Designing a minibinder against a Knr4/Smi1-like protein

The target is a Knr4/Smi1-like domain-containing protein from Enterobacterales.

Target sequence: MKKEDILEKLNSIEKELNIKLPNFYRKFLSEKIQNEPYIEITGKDQENIYVYNYEYVIERNKTYNIQEVEPNYFLIGQDGDLGYFIYAEKDKESDTIYSLDLGALGSVEMDKEADKEANDIYSLGI

Starting binder sequence: RRRTRAEHEAEREARIRKLQALLAANPGAIAGVPPMPPAPTPPSPSSKWTYLIIQLRPFFRDALR

In silico complex, binder last:
Amino acid sequence: MKKEDILEKLNSIEKELNIKLPNFYRKFLSEKIQNEPYIEITGKDQENIYVYNYEYVIERNKTYNIQEVEPNYFLIGQDGDLGYFIYAEKDKESDTIYSLDLGALGSVEMDKEADKEANDIYSLGI
Amino acid sequence: RRRTRAEHEAEREARIRKLQALLAANPGAIAGVPPMPPAPTPPSPSSKWTYLIIQLRPFFRDALR
Repeated sequence: MKKEDILEKLNSIEKELNIKLPNFYRKFLSEKIQNEPYIEITGKDQENIYVYNYEYVIERNKTYNIQEVEPNYFLIGQDGDLGYFIYAEKDKESDTIYSLDLGALGSVEMDKEADKEANDIYSLGI
Repeated sequence: RRRTRAEHEAEREARIRKLQALLAANPGAIAGVPPMPPAPTPPSPSSKWTYLIIQLRPFFRDALR
């Protein structure tokens, strides 16, 4: 699947979820991950962060009920129980990467309790 | 401001203990939880306990925080 085809899949995700995905995330998926199921990023504390491709990202958001619980956050990857998220609304998005334990969803105020991990997905790893 | 690994693990363990107590008191609650879909690779999906917390939070609500 070519870069343009992946971007079209991401456009469909935006329409389905009524959100706008940040540009660095769209670029990362279309250029760095492409058709691999995921890539592994080594985090700053030597975490193994698995970032999903365009196909698996939808399945994982559904599996963990993200949109039902936090409709303005989009799960992009995980390290076991630790989820990695972007903020995305219909007309407002951010390149910033956040983390929160998946088990904490719905029990804490995401805007206050999520940890900032990086200014964008390209800065997430070492 | 950024939680350490130890802080994440402690908070996670506390949530698991709460769920275990709730399931002991409500053994039928788990019957409605679908099996966790198999992970695509990568090899490290969320734990089964974290998945159960996510699925059962609407049933137990404030008791499971």

All structures and binding changes described here are computed predictions, not laboratory observations.

1. T41->G removes a binder loop side chain that rests against target Y38. The mutation renders the binder more potent in predicted binding, and this variant becomes the parent. G41 only grazes Y38, while binder S46 gains contact with target D81. Glycine's small size or backbone freedom probably helps the loop settle.

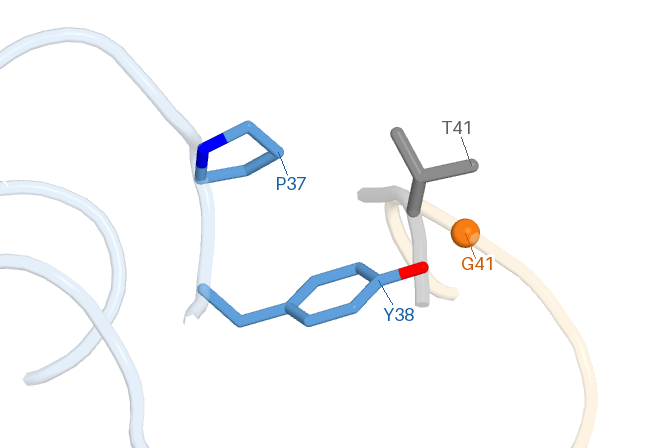
T41->G beside target P37 and Y38, with the old residue in gray, the new in orange and the target's in blue. Throughout, dashed lines are the polar contacts of just the one model drawn; some don't hold up in repeat predictions, and the text doesn't count them.

2. R12->N, S46->L and R57->Q alter both binder helices. R12 forms salt bridges with target D81 and D101, S46 hydrogen-bonds to target Y64, and R57 bonds to the target backbone at G103 and L105. Predicted affinity is about unchanged, and the parent stays. N12 hydrogen-bonds to D81, L46 lies against target Y64, D81 and L102, and Q57 bonds to the backbone of target G106. Added packing may offset the lost polar interactions.

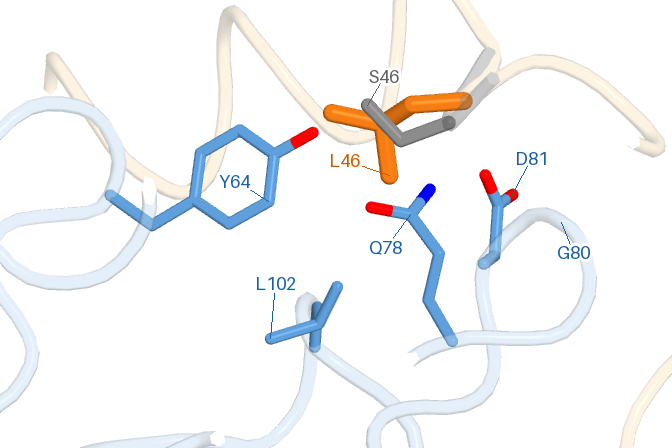
S46->L among target Y64, Q78, D81 and L102.

3. G41->P replaces the binder glycine that grazes target Y38. The binder is predicted to hold the target less firmly, so glycine stays. P41 only brushes target P37, Y38 and Y56, although binder P40 gains contact with target R60. The proline ring may deny the loop a shape that glycine allows.

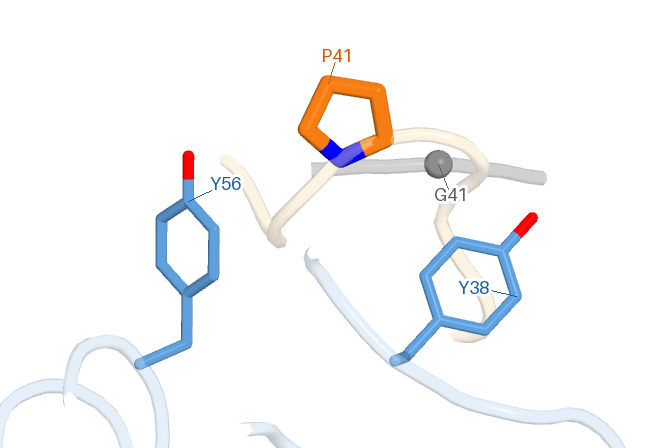
G41->P beside target Y38 and Y56.

4. L19->F, P42->L and D62->E come together. Binder P42 lightly touches target Y38 and Y50, while L19 and D62 have no lasting target contact. The mutant should bind more avidly than the parent, and it takes over that role. L42 fits against target Y38, Y50 and Q78, and binder S44 gains a hydrogen bond to the backbone of target G80. F19 and E62 remain out of contact, so leucine covering the aromatic rings is a plausible cause, though its effect is not isolated.

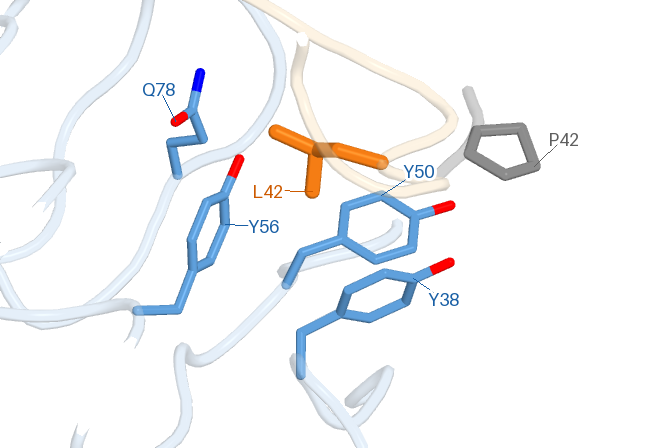
P42->L among target Y38, Y50, Y56 and Q78.

5. G41->P, L42->P and S47->D change the binder's long loop and second helix. The G41 backbone hydrogen-bonds to target Y38, L42 covers target Y38, Y50 and Q78, and S47 hydrogen-bonds to target D81. The combination is a large predicted loss for binding and is dropped. Both prolines touch Y50, binder P43 and S44 lose contacts, and D47 sits close to D81. Repulsion between the carboxylates and a stiffer loop may both contribute.

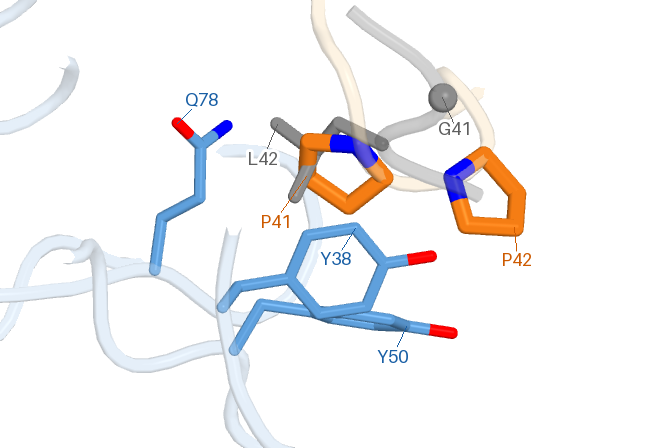
L42->P and G41->P near target Y38, Y50 and Q78, with the parent overlaid on the new pose.

6. A39->P, L42->P and Q55->S are combined. Binder A39 skims target Y56 and R60, L42 covers target Y38, Y50 and Q78, and Q55 hydrogen-bonds to the backbone of target T63. The mutations render the binder less potent in modelled binding, and the parent stays. P39 and P42 only brush R60 and Y38 respectively, S55 loses contact, and binder G41 gives up its bond to Y38. The likely cost is that nothing replaces these interactions.

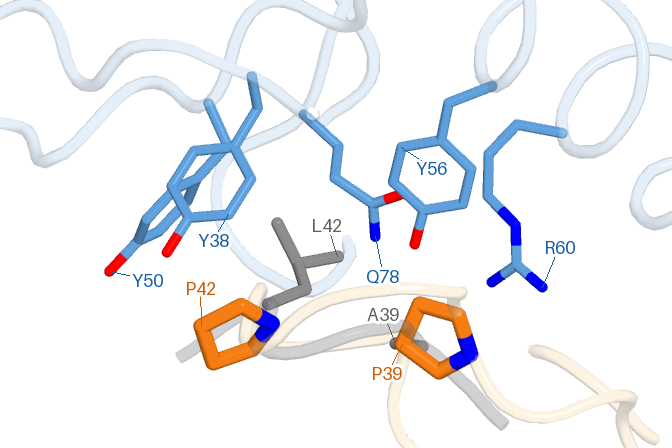
L42->P and A39->P near target Y38, Y50, Y56 and R60.

7. R15->Y, L42->W and R57->Y put aromatic rings into the binder. R15 pairs with target D101, L42 lies on the patch around target Y38, and R57 bonds to the target backbone at G103 and L105. Compared with the parent, this variant shows a loss of predicted affinity and is not kept. W42 spreads further, reaching target Y52 and R60. Y15 touches target G103 and A104, and Y57 touches target V69 and G106, but the arginines' polar bonds are gone. Broader packing apparently fails to compensate.

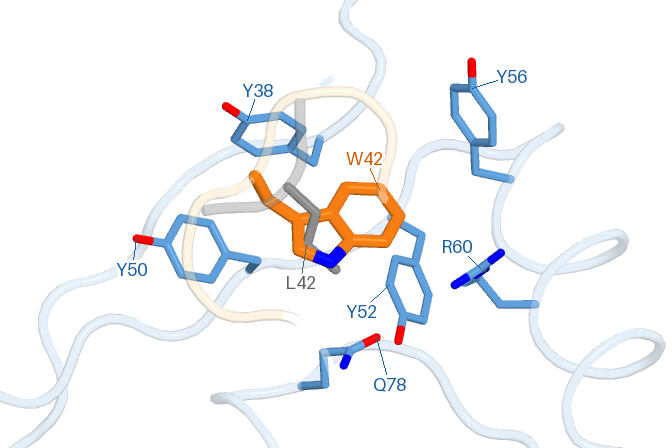
L42->W among target Y38, Y50, Y52, R60 and Q78.

8. P38->M, S46->W and S47->R enlarge three binder side chains. P38 skims target Y56 and R60, while S46 and S47 hydrogen-bond to target Y64 and D81 respectively. The binder is expected to hold the target less firmly, and the parent stays. W46 contacts target Y64, L75, Q78, D81 and L102, and R47 forms a salt bridge with D81. However, M38 has no lasting partner, and binder P40, G41 and S44 lose contacts. The added bulk or the missing proline may unseat the loop.

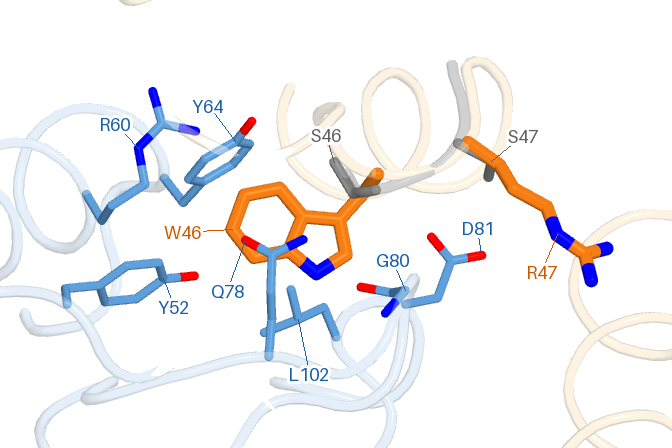
S46->W and S47->R near target Y64, Q78, D81 and L102.

9. R3->Y, R12->E and P37->S are made together. Binder R3 forms salt bridges with target E113 and D115, R12 does so with target D81 and D101, and binder P37 rests on target T63. The mutant should bind far less avidly than the parent and is discarded. Y3 scarcely reaches its neighbors, E12 puts negative charge beside D81 and D101, and binder R2 loses its bridge to target E47. The S37 backbone gains a bond to target R60, but the lost charge complementarity probably dominates.

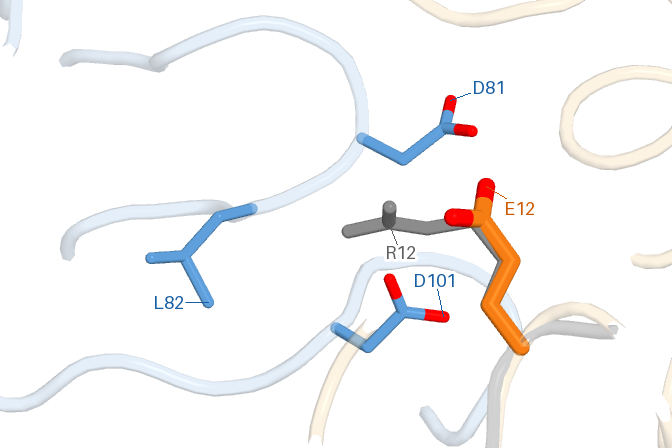
R12->E beside target D81, L82 and D101.

10. A25->E, L42->P and Q55->R span the binder's helices and loop. A25 has no lasting target contact, L42 covers target Y38, Y50 and Q78, and Q55 bonds to the backbone of target T63. The set is a predicted gain for binding and gives the new parent. P42 now nestles against target Y38, Y52, Y56 and R60, with a backbone hydrogen bond to R60, and the backbones of binder P43 and S44 bond to Q78. E25 makes no contact, and R55 only grazes T63. A reseated loop may explain the gain, but L42->P also appears in variants 5 and 6, so its value seems to depend on the accompanying mutations.

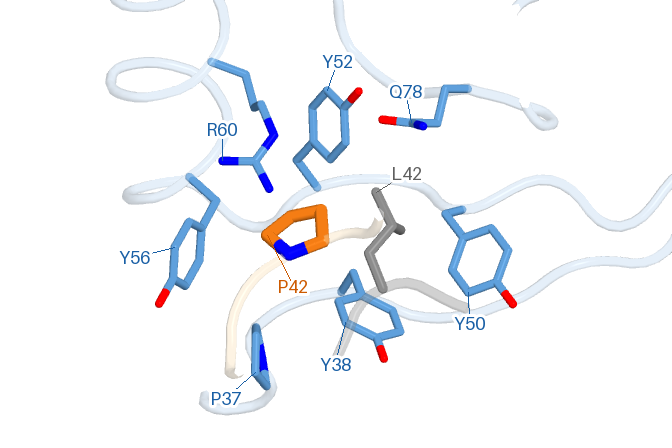
L42->P among target Y38, Y52, Y56, R60 and Q78.

11. G41->T restores the binder's original threonine where glycine lightly touches target Y38, Y56 and R60. This renders the binder far less potent in predicted binding, and glycine is retained. The variant cannot be placed reliably on the target, so there are no new contacts to interpret. Together with variants 1 and 3, it suggests that the loop needs glycine's compactness or flexibility here.

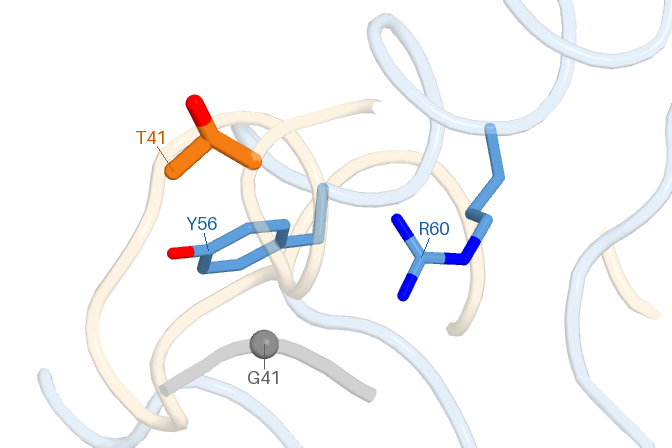
G41->T near target Y56 and R60, with the variant overlaid on the parent's pose.

12. F19->L, I53->L and I54->V exchange hydrophobic residues in the binder's helices. F19 has no lasting target contact, I53 lies against target G103, and I54 against target Y64 and L102. This variant shows a gain in predicted affinity over the parent and replaces it. L53 keeps G103, V54 keeps only Y64, and the binder shifts on the target. Binder R12 now leans on target D101 and the binder P38 backbone bonds to target Y56, while binder P42 leaves target Y38 and Y52. The local contacts do not explain the gain, which may come from the overall repositioning.

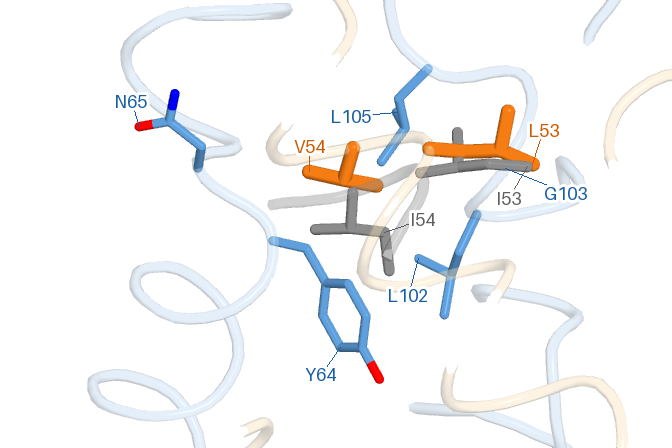
I54->V and I53->L near target Y64, L102 and G103.

13. P38->E replaces a binder loop proline whose backbone hydrogen-bonds to target Y56 and R60. The binder is predicted to hold the target far less firmly, so proline stays. E38 finds no stable partner, and binder P40 loses target Y38, Y50 and Y56, although binder P42 regains some contact. Proline's rigidity probably sets up the backbone both for hydrogen bonding and for presenting P40 to the tyrosines.

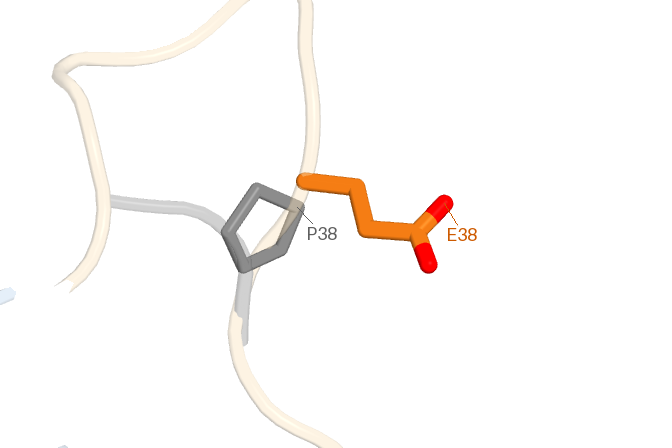
P38->E, with no target residue near enough to be drawn.

14. H8->R, S47->D and V54->A all fall in the binder's helices. H8 rests on target L82, S47 grazes target D81, and V54 contacts target Y64. The mutant should bind far less avidly than the parent and is set aside. R8 and A54 keep those partners, but D47 brings like charge near D81, and binder R2 and R3 lose some contacts. As in variant 5, repulsion is a likely contributor, though S47->D is not tested alone.

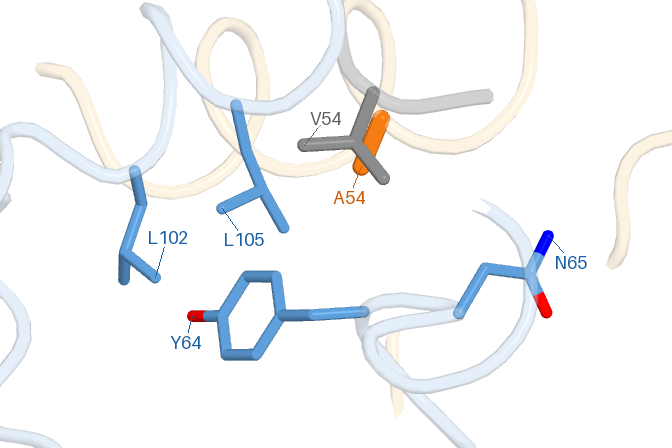
V54->A near target Y64, N65, L102 and L105.

15. R5->N, P38->Y and Y51->H are combined. Binder R5 brushes target D79, the P38 backbone bonds to target Y56 and R60, and Y51 lies against target T63. The combination is a large computed loss for binding, and the parent stays. None of the new residues holds a target contact, and binder P40 slips off target Y38 and Y50. This resembles variant 13, suggesting that removing the proline accounts for part of the loss.

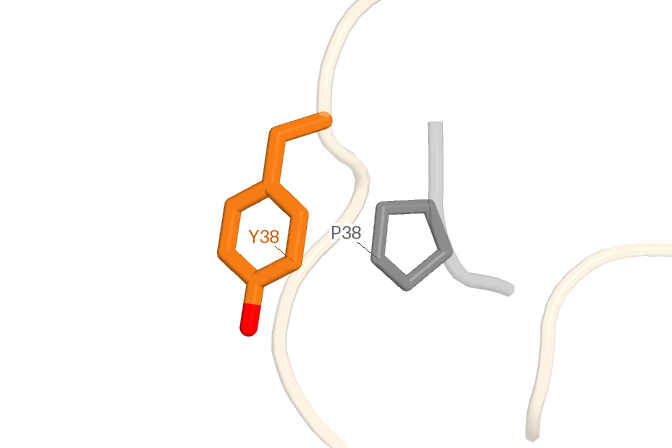
P38->Y, with the parent overlaid on the new pose and no target residue near enough to be drawn.

16. H8->R, A39->P and L53->I alter both binder helices and the loop between them. H8 contacts target L82, A39 skims target Y56, R60, Y64 and Q78, and L53 contacts target G103. The mutations render the binder far less potent in predicted binding and are not kept. No dependable bound arrangement emerges, so contacts cannot explain the result. H8->R and A39->P each appear in another unfavorable variant, but neither is isolated.

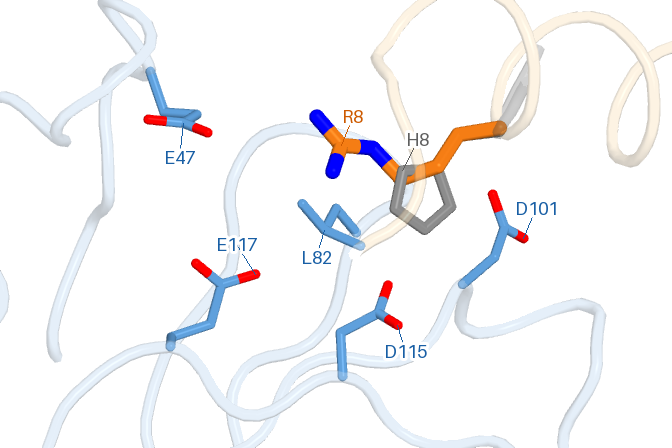
H8->R near target E47, L82, D101, D115 and E117.

The best design is variant 12, which is predicted to bind far better than the starting binder. It carries A25->E, T41->G, I53->L, I54->V, Q55->R and D62->E, with positions 19 and 42 back at their original residues.

Final binder sequence: RRRTRAEHEAEREARIRKLQALLAENPGAIAGVPPMPPAPGPPSPSSKWTYLLVRLRPFFREALR

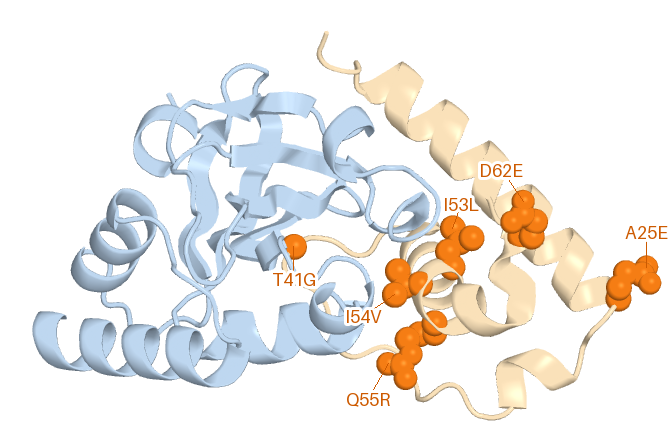
The final complex, with the target in pale blue, the binder in pale orange and the side chains that differ from the start as orange spheres.

Against this target, the predictions favor positive charge facing the acidic surface. Binder R2 pairs with target D45, E47 and E117, R3 with target E113 and D115, R12 with target D81 and D101, and R15 with D101. Neutral asparagine at binder position 12 is tolerated in one combination, but every variant with an acid at 12 or 47, beside target D81, fares far worse.

In the binder loop, the predictions favor proline at 38 and glycine at 41, the choices best supported by single mutations. These appear to shape the loop so that its backbone bonds to target Y56 and R60, while the ring of binder P40 sits among target Y38, Y50, Y52, Y56 and Q78. Binder position 42 accepts leucine or proline, depending on context.

Along the second helix, the favored design uses small hydroxyl side chains, S46 and T50, to hydrogen-bond to target D81. Binder Y51, L53 and V54 offer aromatic or aliphatic surface to target T63, G103 and Y64 respectively, and binder R57 bonds to the target backbone at G103 and L105. The predictions argue against adding acids near target D81, replacing binder P38 or G41, or adding bulk for its own sake: both variants that introduce tryptophan touch more of the target at that position, yet are predicted to bind less well.